Side-chain substitutions in a minibinder against a Myxococcota octanoyltransferase

The target was an octanoyltransferase from Myxococcota, with the sequence: MSSSPADRTASLTWHWLGRAGYRRVLADQLAARERVWAGGDGVLLLCEHPPVITLGRSADRANILAPGGVDIVPIERGGDVTYHGPGQLMIYPIVRLSRGVVDFLERVAVAISDAATALGAPGTAWQRDPAGVWADGAKLAACGIHVARGVSVHGFALDVATPREAWARIKPCGLDAPQVSLATLRGMPISVADVAVEVGPRVVTALSARG

The starting minibinder had the sequence: MKIIFPEEFLELYDVSDEAKRKLKDEDNPNETFPGRDKDGKKVLVYNYVDVKWDGTAIIYVDSIPNEEQ

All structures were generated by modelling, and the effects on binding were predicted from those models rather than measured.

The first trial introduced D54H into a binder loop, where the aspartate lay against target G174. The substitution was predicted to impair binding. The variant could not be placed reliably on the target, so its contacts offered no explanation. The starting design remained the template, the best design so far and the background for the next substitution.

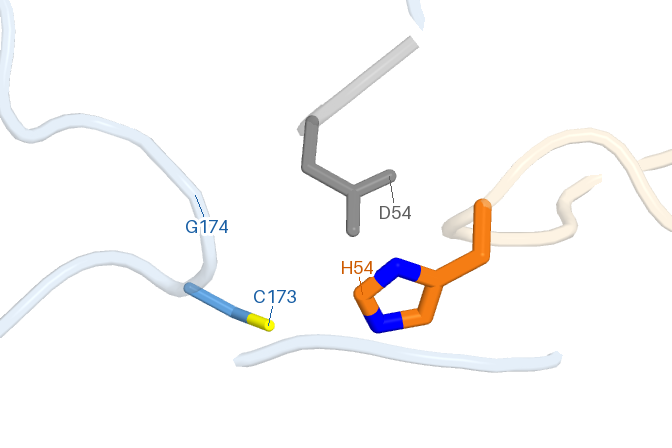
D54H overlaid on the template's pose near target C173 and G174, with the old side chain in gray, the new one in orange and target residues in blue. Throughout, dashed lines are the polar contacts of just the one model drawn; the text follows the consensus of the predictions, so the two can differ.

In trial 2, P29V replaced a loop proline whose backbone was hydrogen-bonded to that of target G150. The calculation strongly favored the variant, which became the template. The valine kept the hydrogen bond and packed against target L97, V147 and G150, while binder M1 gained packing against target R128. A small branched side chain probably suited this hydrophobic patch because it covered the surface without displacing the backbone.

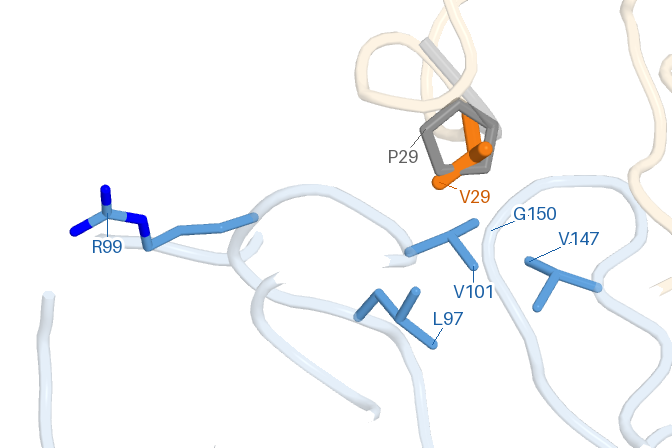
P29V with target L97, V147 and G150.

Trial 3 tested V51W in the binder's second strand, where the valine contacted target L105 and I145 and shared a backbone hydrogen bond with I145. Predicted binding was greatly impaired, and the valine was retained. The tryptophan preserved that bond and the L105 contact, but packed against target V102 and A131 in place of I145. Binder M1 moved from target L105 to V102 and lost its backbone bond to R128, suggesting that the large ring crowded a neighbor sharing the same surface.

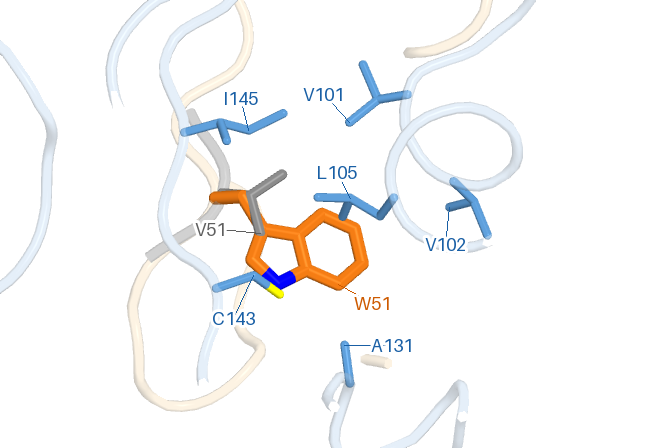
V51W with target V102, L105, A131 and I145.

Trial 4 made the loop substitution N30Y, removing an asparagine that hydrogen-bonded to target R96 and to the backbone of target L97. It was disfavored by the calculation and was not kept. The tyrosine only grazed target R99, R149 and G150, and binder V29 lost contact with L97. The short amide appeared to supply polar bonds that a long aromatic side chain could not reproduce.

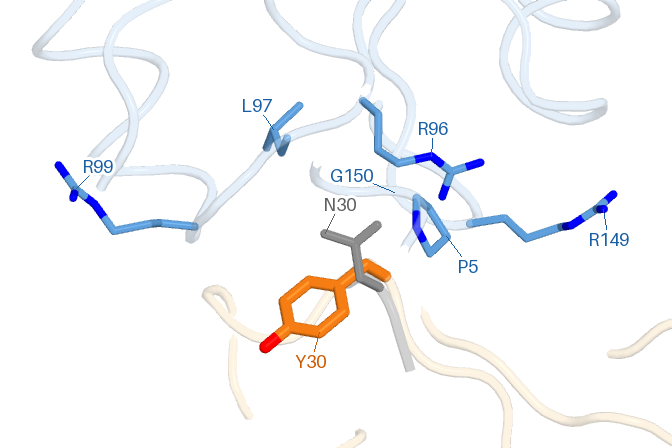
N30Y with target R96, L97, R99, R149 and G150.

In trial 5, Y46W enlarged a second-strand residue that rested against target R149. Predicted binding was essentially unchanged, and the template kept its tyrosine. The tryptophan made only marginal contact with R149, so its larger ring seemed to find no additional surface to cover.

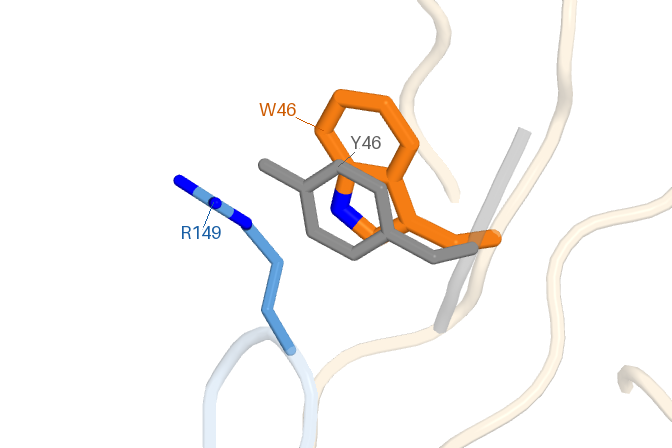
Y46W beside target R149.

Trial 6 placed V49R in the same strand, where the valine packed against target V101 and formed a backbone hydrogen bond with target V147. The calculation strongly disfavored the substitution, and it was discarded. No dependable model of the complex emerged. A long, charged side chain was plausibly a poor match for a nonpolar site where the two backbones lay close together.

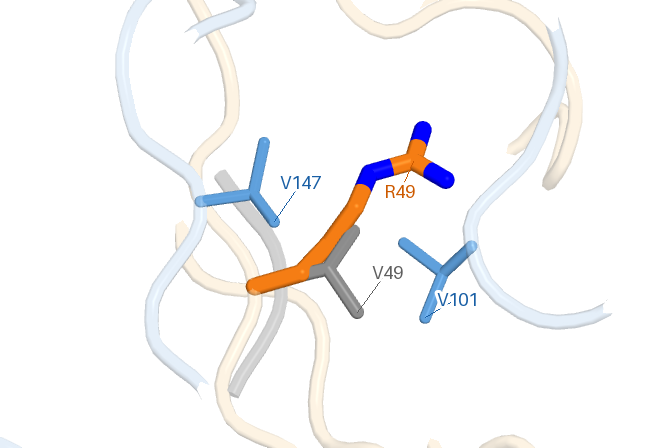
V49R with target V101 and V147.

Trial 7 changed the binder's N terminus with M1F. The methionine had touched target L105 and R128 and made a backbone hydrogen bond with the latter. M1F was predicted to impair binding and was not carried forward. The phenylalanine additionally reached target V102, W126 and A131, but the hydrogen bond disappeared. Elsewhere, binder W53 gained target C173 while losing H84 and A157, and binder D54 lost its packing against target G174. Accommodating the rigid ring may have shifted the binder at the expense of more useful contacts.

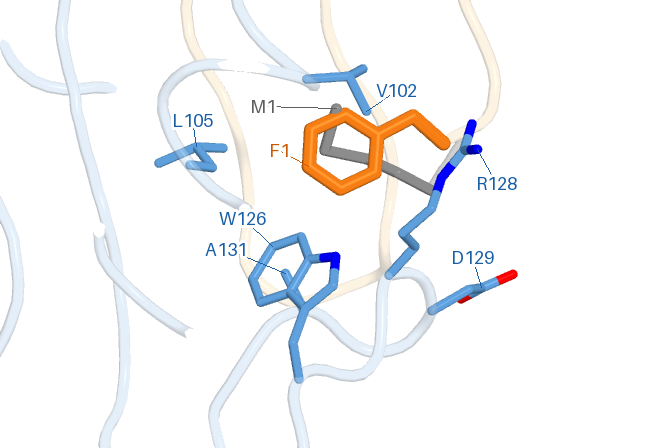
M1F with target V102, L105, W126, R128 and A131.

In trial 8, V29W replaced the valine that covered target L97, V147 and G150 and bonded to the G150 backbone. Binding was predicted to be severely impaired, so the valine stayed. The tryptophan extended its packing to target R99, G100 and V101, but lost the backbone bond. Binder N30 also lost its bond to target R96, and binder M1 its contact with target L105. Together with P29V, this suggested that the site rewarded nonpolar bulk only while the loop's hydrogen bonds were preserved.

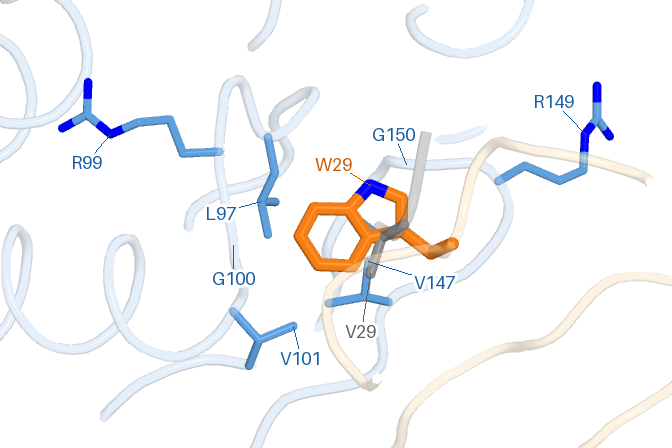
V29W with target L97, R99, G100, V101, V147 and G150.

Trial 9 reversed a charge with D27K, at a loop position lying against target G100. The substitution was predicted to improve binding and joined P29V in the template. The lysine still contacted only G100, but the adjacent binder residue, E26, gained hydrogen bonds to the backbone of target V101 and V102. The benefit was probably indirect: replacing a neighboring negative charge may have helped the glutamate settle against the start of this target helix.

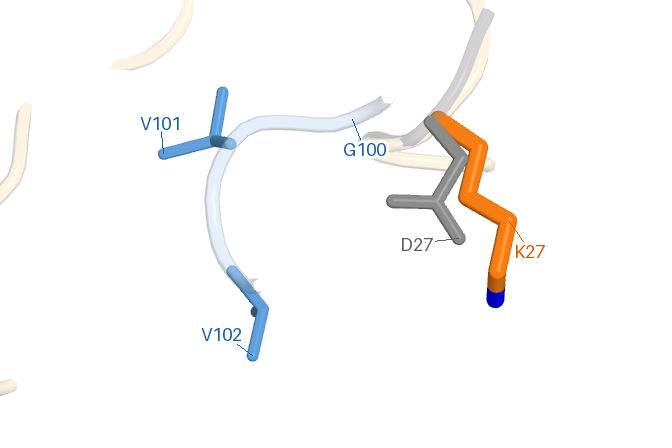
D27K with target G100, V101 and V102.

Trial 10 introduced D54L, at a position that in this template only brushed target P130 and C173. The variant was strongly disfavored by the calculation and was set aside. Its placement on the target was uncertain. The sparse contacts of the aspartate did not account for so large an effect, although its charge or its influence on loop shape may have mattered.

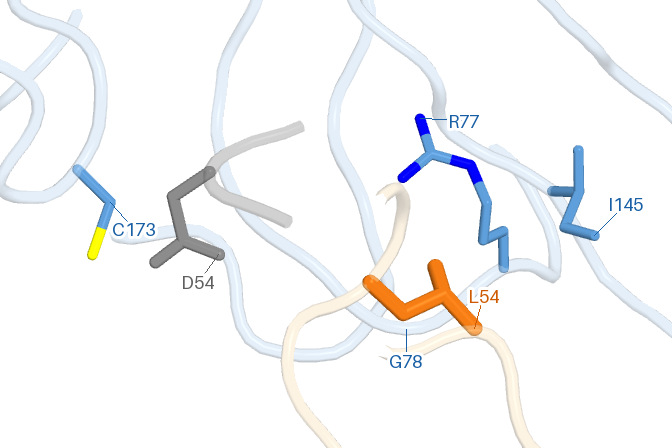
D54L overlaid on the template's pose near target R77, G78, I145 and C173.

In trial 11, K52D altered a second-strand lysine that packed against target G79. The calculation showed no clear preference, and the lysine was kept. The aspartate maintained the G79 contact, although binder D50 lost its packing against target R77 and its hydrogen bond to the backbone of target G78. Contact with the glycine apparently did not require a particular charge.

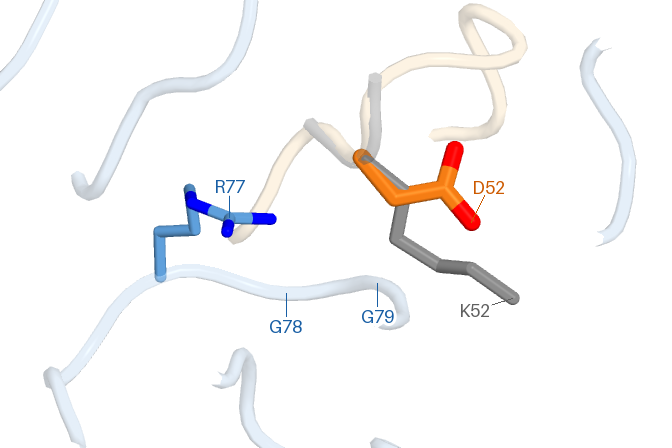
K52D with target R77, G78 and G79.

Trial 12 examined W53Y. This loop tryptophan sat among target R77, T82, H84, A142, C143, G144 and A157, with its backbone hydrogen-bonded to target K139. Predicted binding remained about the same, and the template was unchanged. The tyrosine retained all of these interactions except that with A157, which suggested that either aromatic ring could fill the pocket adequately.

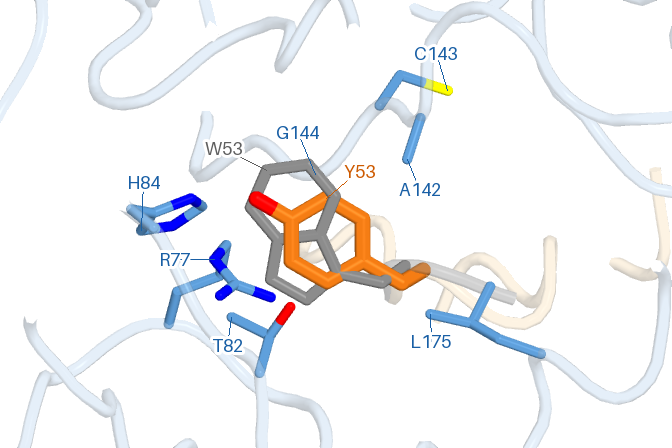
W53Y with target R77, T82, H84, A142, C143 and G144.

Trial 13 applied V51W to the template that now carried D27K. As before, the valine packed against target L105 and I145 and paired with the I145 backbone. A large impairment of binding was again predicted, and the substitution was rejected. This time no reliable bound arrangement was obtained. The agreement between the two backgrounds supported the inference that tryptophan was too large for the site.

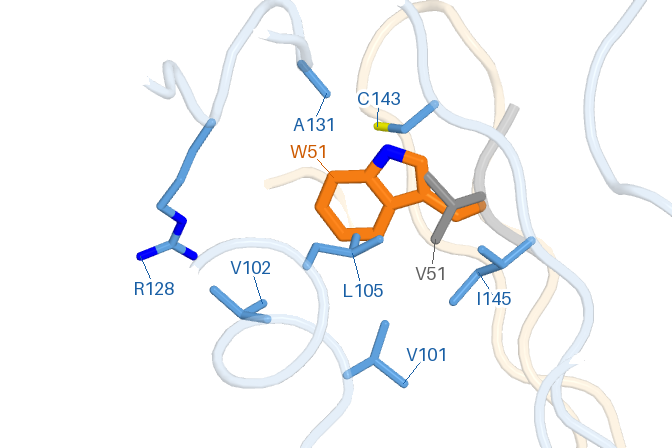
V51W with target V102, L105, R128, A131 and I145.

In trial 14, D54F replaced the aspartate lying at the edge of contact with target P130 and C173. The calculation weighed heavily against it, and the aspartate remained. Like the histidine and leucine variants, this one could not be positioned with confidence. All of these replacements removed a negative charge and added bulk, and either change could have been responsible.

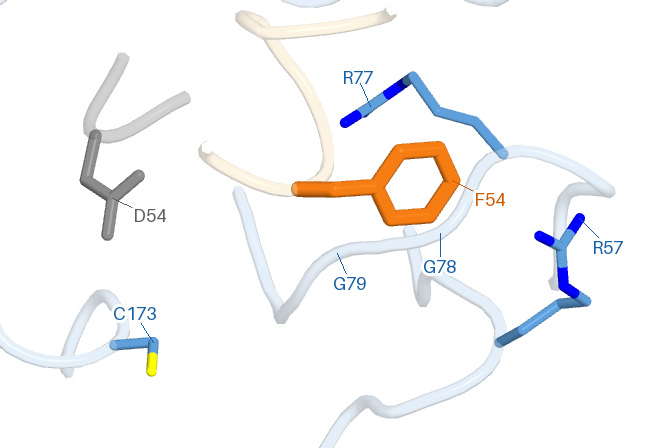
D54F overlaid on the template's pose near target R57, R77, G78, G79 and C173.

Trial 15 tested M1Q, exchanging the methionine that lay against target L105 and R128 and bonded to the R128 backbone. Impaired binding was predicted, leaving the template as it was. The glutamine packed only against target V102, and the backbone bond was absent. Since phenylalanine had also lost this bond, the position seemed to prefer a side chain that was both nonpolar and flexible.

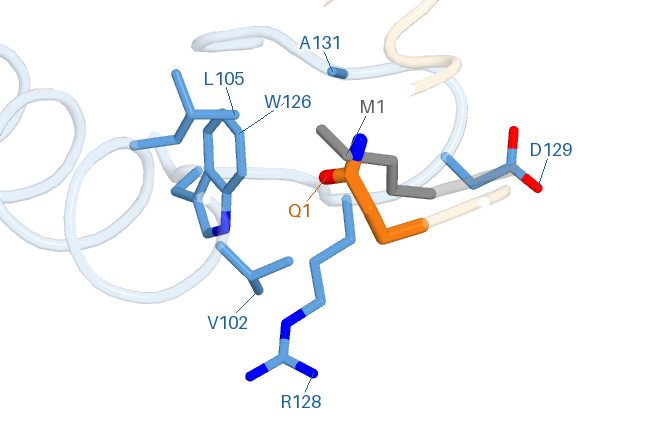
M1Q with target V102, L105 and R128.

In trial 16, Y48V shortened a second-strand side chain that contacted target H146 and A148. The substitution was favored by the calculation and entered the template. The valine preserved both contacts, while in the binder's third strand Y60 gained a hydrogen bond to target R57 and I64 packed against target R149. Removing the ring may have let that strand approach the target, and valine's preference for β structure may also have contributed.

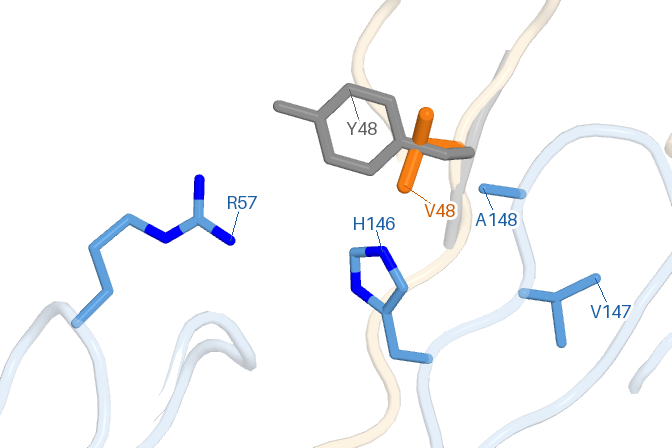
Y48V with target R57, H146, V147 and A148.

Trial 17 made the adjacent substitution N47F, where the asparagine had only glancing contact with target V147, A148 and R149. It was predicted to impair binding greatly and was not adopted. The phenylalanine remained just as peripheral, while binder E26 gained packing against target G100 and lost the hydrogen bond between its own backbone and that of target V101. The local contacts did not explain the size of the effect, which may have arisen within the binder's fold.

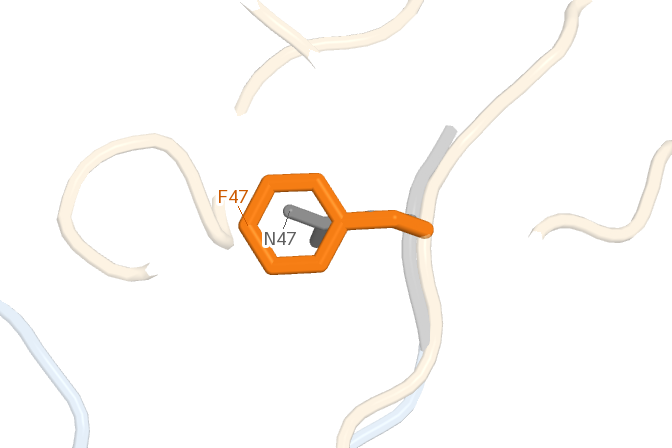
N47F, with no target residue near enough to be drawn.

The best design overall carried P29V/D27K/Y48V. Its interface was modelled with confidence, and it was predicted to bind far better than the starting design.

Its sequence was: MKIIFPEEFLELYDVSDEAKRKLKDEKNVNETFPGRDKDGKKVLVYNVVDVKWDGTAIIYVDSIPNEEQ

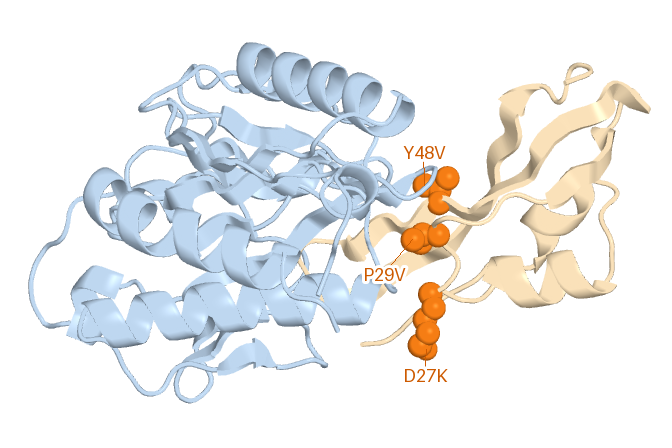
The whole final complex, with the target in pale blue, the binder in pale orange and the side chains of P29V/D27K/Y48V as orange spheres.

Taken together, the predictions favored a binder whose second strand paired with the backbone of target I145 and V147 and presented compact nonpolar side chains. Valine suited binder positions 48, 49 and 51, whereas arginine at 49 and tryptophan at 51 were strongly disfavored. An aromatic residue at binder position 53, either tryptophan or tyrosine, occupied the pocket around target T82, H84 and A142 to G144. Binder D50 made polar contacts with target R57, G78 and H146, although its contribution was not tested.

Beside this strand, the calculation favored valine at binder position 29, the hydrogen-bonding asparagine at 30, methionine at 1, and lysine over aspartate at 27, next to the glutamate that engaged the target helix. Binder positions 46 and 52 tolerated the substitutions tried. The predictions argued against replacing binder D54 or N47 with bulkier residues, even though both made little contact. They also argued against large rings at binder positions 1 and 29, where wider packing came with the loss of backbone hydrogen bonds to the target.